A phenylalanine on one of the target's helices is the landmark of this site, and the starting nanobody meets it with both framework and CDR3. The target is an anti-sigma factor antagonist from the Bacteroidota/Chlorobiota group, possibly a single domain of it. The structures here are modeled, so read every effect on binding as a prediction.

Target: MLTIDHISDGVIRLSGRFDAAQADMAMKELENVSDDTTLDFEELAYISSMGLGILIKTHKQLQEKGKVMRIINVNKHIKDVFRFTSLDKIFKIE

Starting nanobody: QVQLVESGGGLVQAGGSLRLSCAASGSISSADMVGWYRQAPGKQRELVAAIFSFGIRVYADSVKGRFTLSRDNAKNTVYLQMNSLKPEDTAVYYCNVGLNRDYWGQGTQVTVSS

Predicted structure:
Amino acid sequence: MLTIDHISDGVIRLSGRFDAAQADMAMKELENVSDDTTLDFEELAYISSMGLGILIKTHKQLQEKGKVMRIINVNKHIKDVFRFTSLDKIFKIE
Amino acid sequence: QVQLVESGGGLVQAGGSLRLSCAASGSISSADMVGWYRQAPGKQRELVAAIFSFGIRVYADSVKGRFTLSRDNAKNTVYLQMNSLKPEDTAVYYCNVGLNRDYWGQGTQVTVSS
């Protein structure tokens, strides 16, 4: 299960597992971000190919508006996924 | 487990074009990432181009504007159109589906002469 919480201005926490079954909910939650956004992955254990696609879509959406998507607190497994897909070269990961 | 076969490589002069194919033995979900990777001698395997869900395509900076990735779901095939080829593009090219880092085909050799 994936939970998406707006924990402060411009900061969104993703918790649980970002699998393909969660795609519609995640797209609805992220489609309306329009300003600099920090995605907090502290409680995120897993991300699927579909989840990666949604992150890239959100990144491009913000980039088109001259805004930044930042990702923080990424665990080792998801860092390895970002590295394998070269998204570590595209996403701002801290 | 979907089996992948790369084809379309060969020898071409600089400035030329090649079209690589990645044929799958079974269905590739539209939700699955499909990536083209390449490995030149003495170098690490690197992502060249990928197609993600929603038709989102990502390209390495070194190939942007020259390579185009496309997908034919009816044929379970992904294509990499490589234009304006350079000697630096010489490598074995591999496709990968679904972030499966342990499964690689034999690849297809691309050699670009000056």

Numbering runs sequentially along each chain rather than following an antibody scheme. That phenylalanine is target F84, and binder Y37, L99, R101 and W104 gather around it. The binder's CDR2 covers a largely nonpolar helical stretch that includes target M50, L52, G53, I54 and I56. Each trial modifies the working design, meaning the best one so far.

Trial 1 combines S53R in CDR2 with G98L in CDR3. Binder S53 rests against target M50, and G98 only grazes target S49. If both substitutions were made, binding would probably be severely compromised. The model finds no reliable pose. Two small residues become bulky at once, so crowding is plausible, though neither can be blamed individually.

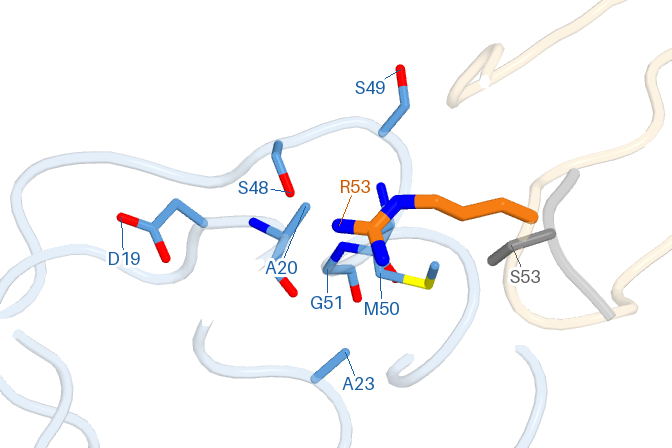
S53R overlaid on the earlier pose near target S48, S49 and M50, with the old side chain gray, the new one orange and target residues blue. In every panel, a dashed line is a polar contact in that particular model; the text counts only contacts that most of the models share.

Trial 2 is L99E, at a CDR3 leucine that contacts target S49, L52 and F84. Applied to this binder, it is predicted to be detrimental. The glutamate merely brushes target Y46, I47, S48, S49, V81 and F84. It likely gives up nonpolar packing while bringing in a charge that has no partner.

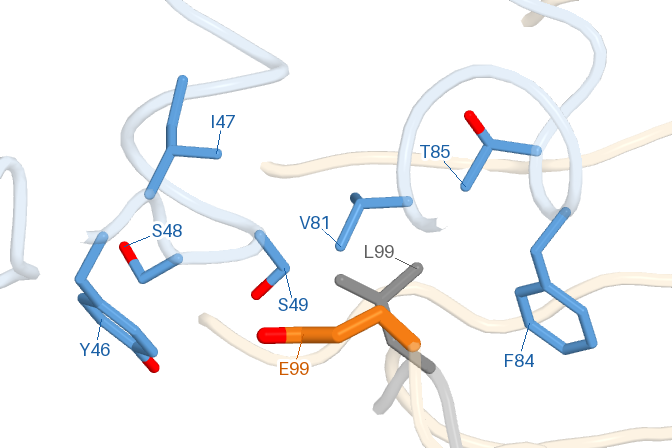
L99E with target I47, S48, S49, V81 and F84.

Trial 3 pairs M33F in CDR1 with S53G. Binder M33 lies against target T85, and S53 against target M50. Modeling suggests that the binder gains affinity, and this becomes the working design. F33 keeps the T85 contact, while G53 hydrogen-bonds to target S49, including backbone to backbone. Binder I56 picks up target G53, although binder V58 loses its packing on I90 and L99 on L52. Removing the serine side chain may let the main chain approach more closely, but the credit belongs to the pair.

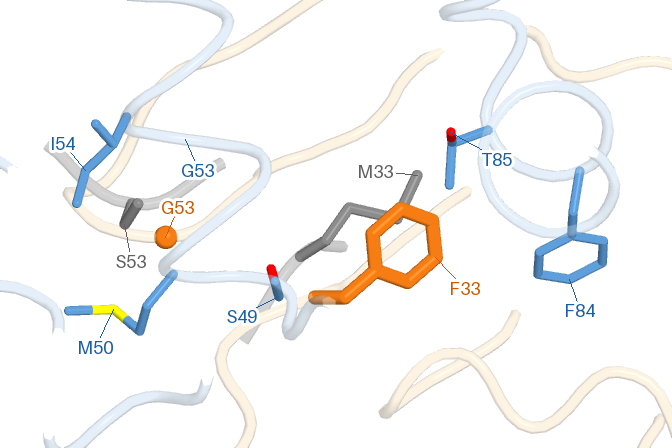
S53G and M33F with target S49, M50, F84 and T85.

Trial 4 makes D32S, F52I and R101Q. Binder D32, in CDR1, is at the fringe of target S49, and F52, in CDR2, sits against target L52, I56, T85 and L87. R101, in CDR3, leans on target F84 and forms a salt bridge with D80. The prediction for this set is much weaker affinity. No convincing complex emerges. Losing the broad ring at 52 is a reasonable suspect, but the other substitutions could contribute.

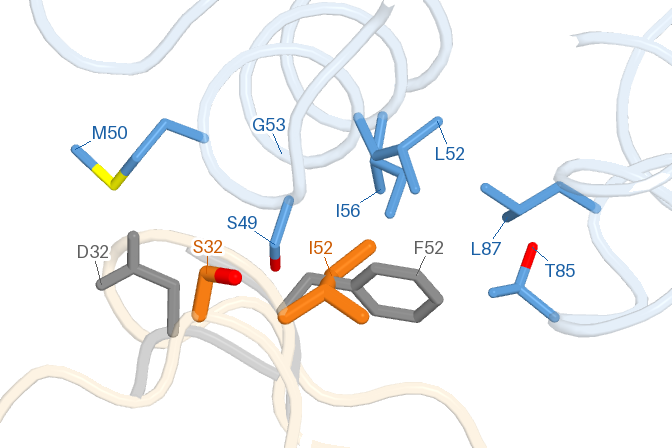
F52I and D32S overlaid on the earlier pose, with target S49, L52, I56, T85 and L87.

Trial 5 tries L99E on the updated design, where the leucine touches target S49 and F84. If it were made here, binding would probably suffer. The glutamate holds on to F84 but not S49, and a carboxylate is presumably a poor neighbor for the face of that ring.

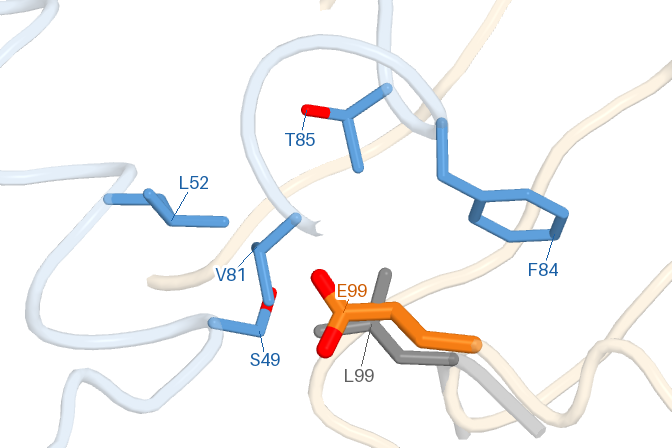
L99E with target S49, L52 and F84.

Trial 6 is F33Q, replacing the binder ring that lies on target T85. This substitution is predicted to harm binding. Q33 makes a backbone hydrogen bond to target S49 but no longer packs against T85. Methionine and phenylalanine both make that contact, which suggests that a nonpolar side chain is useful here.

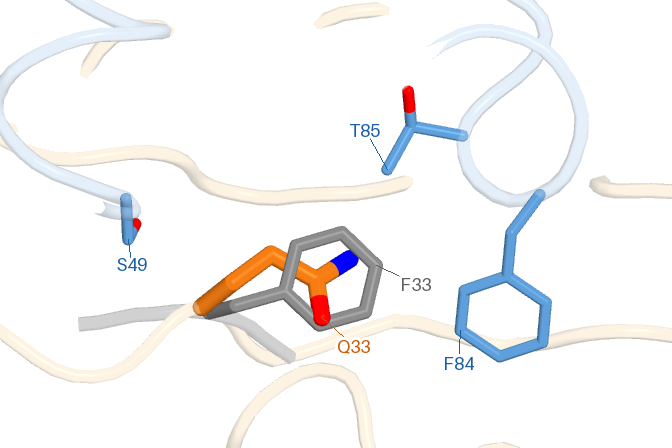
F33Q with target S49, F84 and T85.

Trial 7 brings together D32F, I56L and R101F. Binder D32 skims target S49, binder I56 in CDR2 contacts target G53, I56 and K57, and R101 engages D80 and F84. In the model, the binder loses a great deal of affinity. There is no trustworthy pose to inspect, so the cause stays open. As in trial 4, both D32 and R101 are replaced.

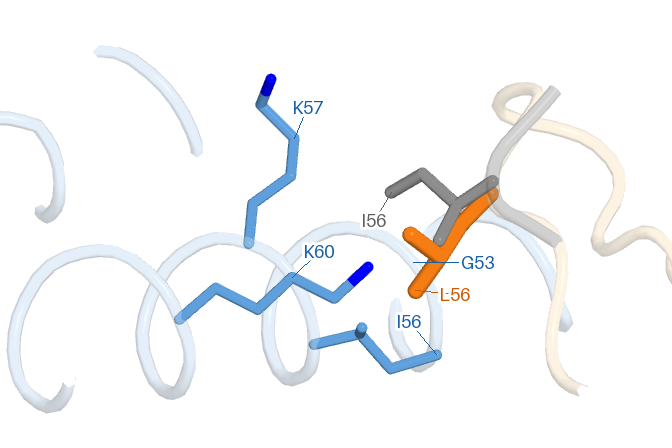
I56L overlaid on the earlier pose, with target G53, I56 and K57.

Trial 8 tests I56H alone, at the binder isoleucine lying over target G53, I56 and K57. Expect this one to weaken affinity. Histidine reaches the same residues, so the contacts don't explain the loss. A flat, polar ring may simply fit this stretch of helix less well than a branched hydrocarbon.

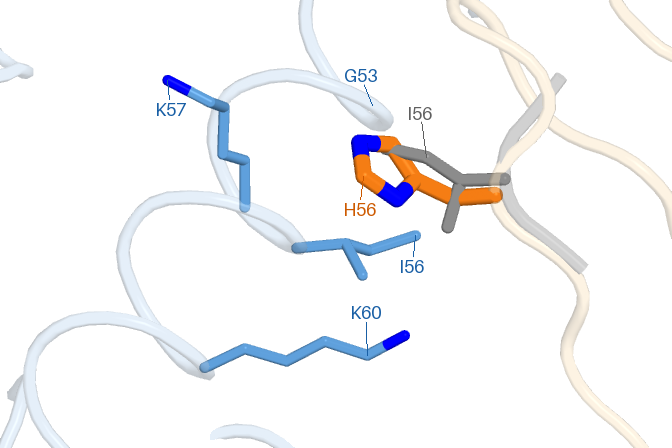
I56H with target G53, I56 and K57.

Trial 9 is F54L, at a CDR2 phenylalanine nestled against target M27, M50 and I54. With this substitution, binding would probably improve, and it is carried into the working design. Leucine keeps the same partners, so the gain is not a matter of new contacts. My guess is that the smaller aliphatic side chain settles more easily between the methionines and the isoleucine.

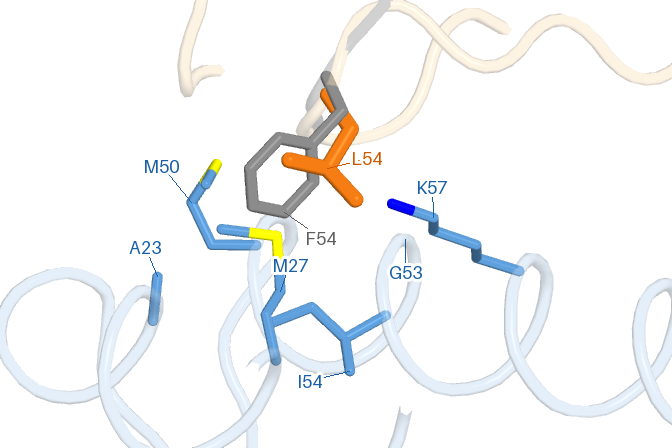
F54L with target M27, M50 and I54.

Trial 10 combines D32L with N96V. Binder D32 has only a glancing contact with target S49, while N96, in CDR3, touches target F84. Together they are predicted to be highly detrimental. The model cannot place the binder with confidence. Every variant so far that replaces D32 has ended this way, so the aspartate may support the shape of CDR1, but it has never been changed alone.

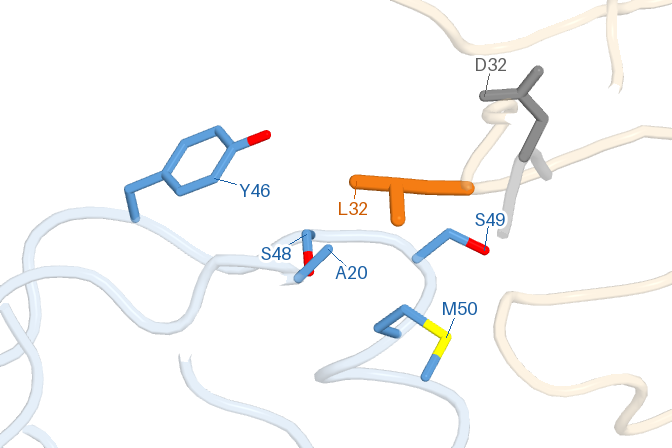
D32L overlaid on the earlier pose, with target S48, S49 and M50.

Trial 11 applies L99E to the design carrying L54, in which binder L99 packs against target F84. Modeling suggests that the binder loses affinity. E99 still reaches F84, but the backbone hydrogen bond that binder F33 makes to target S49 in the working design disappears. The same result in three backgrounds argues that an acid is unwelcome at this spot.

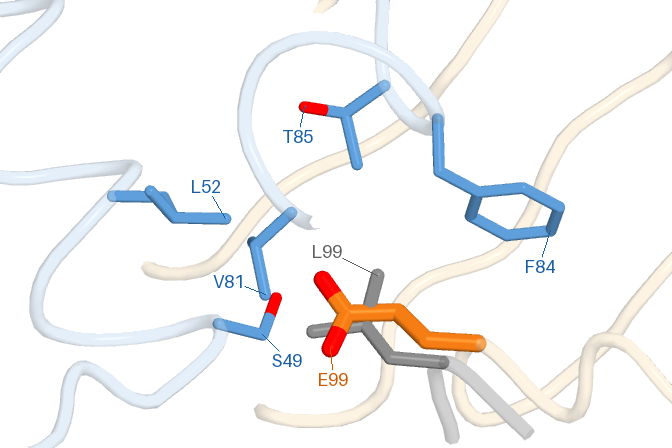
L99E with target S49, V81, F84 and T85.

Trial 12 makes F33Y, I56W and L99V. Binder F33 contacts target T85 and bonds through its backbone to S49, binder I56 covers target G53, I56 and K57, and L99 meets F84. The expected effect is a sharp drop in affinity. No dependable binding mode is found. Tryptophan may be too large to lie against the helix, though with three interface residues altered that is only a guess.

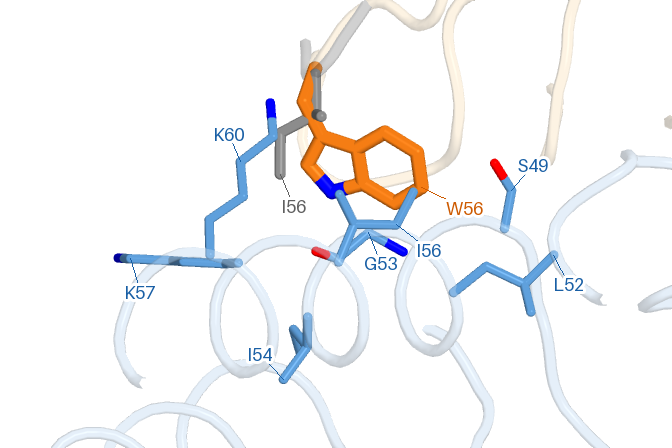
I56W overlaid on the earlier pose, with target G53, I56 and K57.

Trial 13 isolates R101F. In the current model the binder arginine leans on target F84, without its earlier salt bridge. If this substitution were made, binding would probably stay about the same, so R101 remains for now. F101 also packs on F84, and binder L99 gains target L52, while binder Y37, N96 and L99 lose their packing on F84. It looks like an even trade, and it suggests that R101F alone does not account for trial 7.

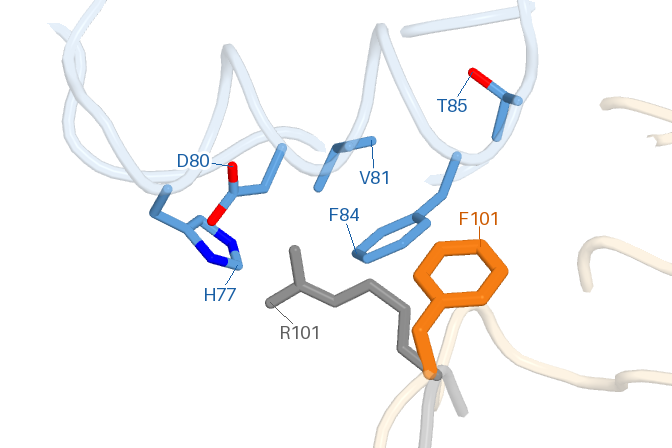
R101F with target D80, V81 and F84.

Trial 14 combines A31H, F52Y and N96V. Binder A31, in CDR1, touches target M50, F52 contacts target L52, I56, T85 and L87, and N96 meets F84. The combination is predicted to be unfavorable for binding. All three positions keep their partners, and Y52 adds a hydrogen bond to the backbone of T85. Binder L54 gains target G53, and L99 exchanges F84 for S48 and L52. These contacts don't explain the loss, although burying new polar groups could cost more than the bond returns. N96V is compatible with a defined pose here, which adds to the suspicion of D32L in trial 10.

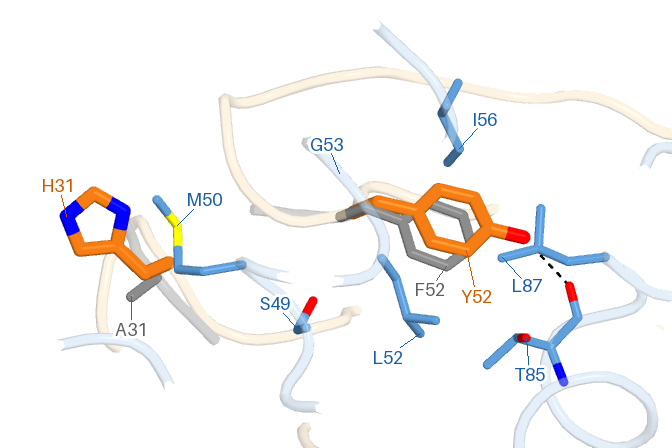
F52Y and A31H with target M50, L52, I56, T85 and L87.

Trial 15 is V58I, at a CDR2 valine that just reaches target I56 and I90. Modeling suggests that the binder retains roughly the same affinity, and the substitution is not kept. The longer side chain now packs against both residues, but this edge of the interface apparently contributes little.

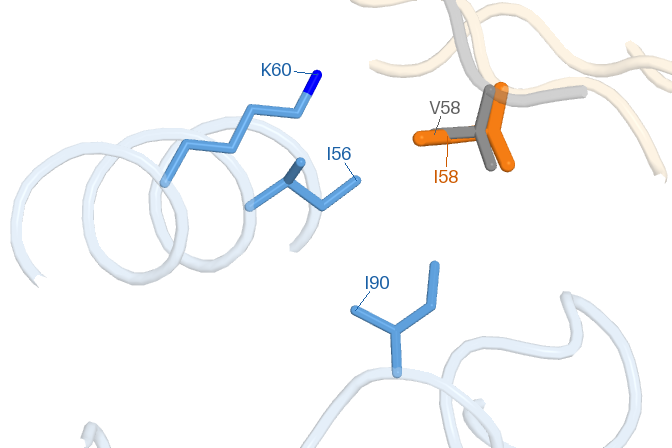
V58I with target I56, K60 and I90.

Trial 16 makes R57I and V58T in CDR2, along with R101F. Binder R57 grazes target K60, V58 lightly meets target I56 and I90, and R101 rests on F84. The prediction is improved affinity, and all three enter the working design. Neither I57 nor T58 has a consistent target contact, while F101 lies against F84. Binder L99 gains target L52, but Y37 and N96 lose their packing on F84, and binder L47 loses target S86.

Since R101F alone is neutral, the CDR2 substitutions probably matter, either by themselves or together with it. The contacts don't show how. Removing a positive charge near target K60 is one possibility, and a change in the loop's preferred shape is another.

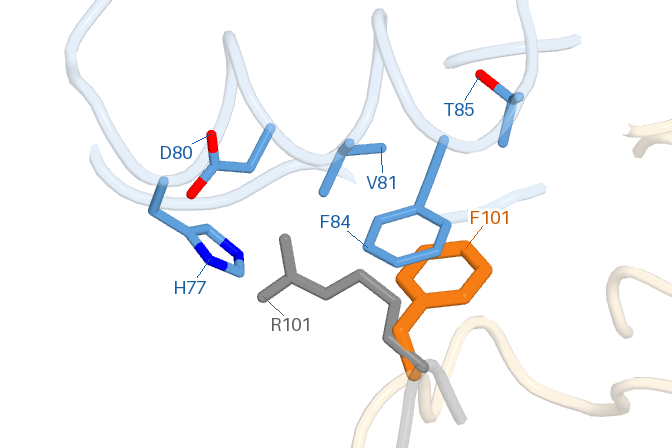
R101F with target D80, V81 and F84.

Trial 17 is L99I, with the binder leucine now lying against target S49 and L52. Affinity is expected to stay much as it is, so leucine is retained. I99 contacts target V81, F84 and T85 instead. Binder Y37 and N96 regain their packing on F84, and F101 reaches target D80. Either aliphatic residue seems able to find a comparable fit, in contrast to glutamate.

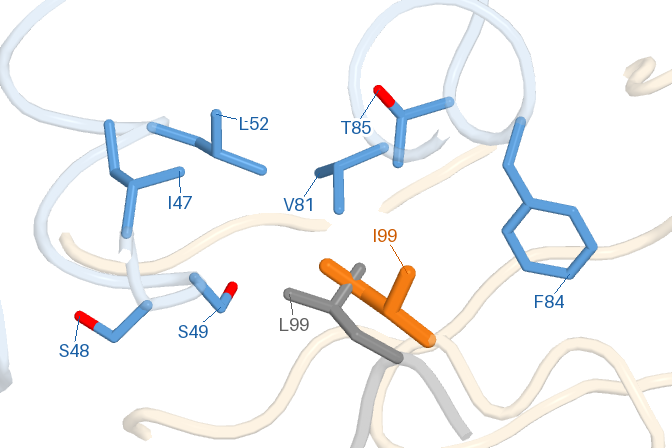
L99I with target S49, L52, V81, F84 and T85.

The best design overall is the one from trial 16, carrying M33F, S53G, F54L, R57I, V58T and R101F. It is predicted to bind far better than the starting nanobody, and its interface is modeled with confidence.

Final nanobody: QVQLVESGGGLVQAGGSLRLSCAASGSISSADFVGWYRQAPGKQRELVAAIFGLGIITYADSVKGRFTLSRDNAKNTVYLQMNSLKPEDTAVYYCNVGLNFDYWGQGTQVTVSS

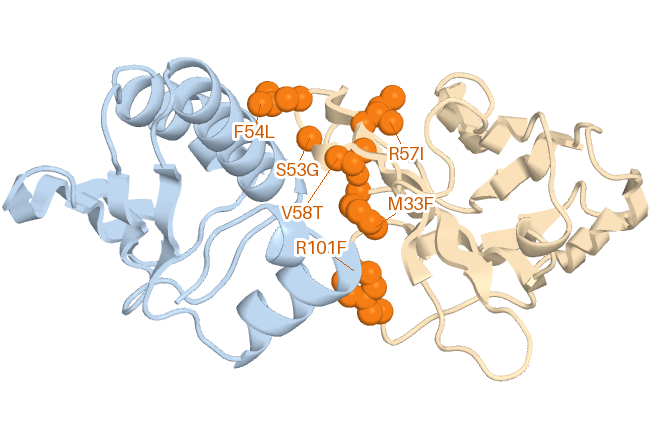
The whole final complex, with the target pale blue, the binder pale orange and side chains that differ from the start as orange spheres.

For this target, the predictions favor nonpolar side chains arranged around a few main-chain hydrogen bonds. Target S49 bonds to the backbone of binder A31, F33 and G53, and glycine at 53 probably allows that close approach. Binder F52 spans target L52, I56, T85 and L87, and both sets that replace it fare worse. Leucine is preferred over phenylalanine at binder 54, against target M27, M50 and I54, and isoleucine over histidine at binder 56, against target G53 and I56.

On the other side, target T85 is best met by a nonpolar residue at binder 33, alongside framework L47. Target F84 offers its backbone to binder Y37 and accepts either arginine or phenylalanine from binder 101. Binder 99 does well with leucine or isoleucine. Positions 57 and 58 need no lasting contact, and the favored design has isoleucine and threonine there.

The clearest things to avoid, by these predictions, are glutamate at binder 99, glutamine at 33 and histidine at 56. Replacing D32, or adding bulk at 53, 56 or 98, also looks risky, though the largest losses all come from combined substitutions. An extra contact or hydrogen bond is not by itself a sign of better predicted binding.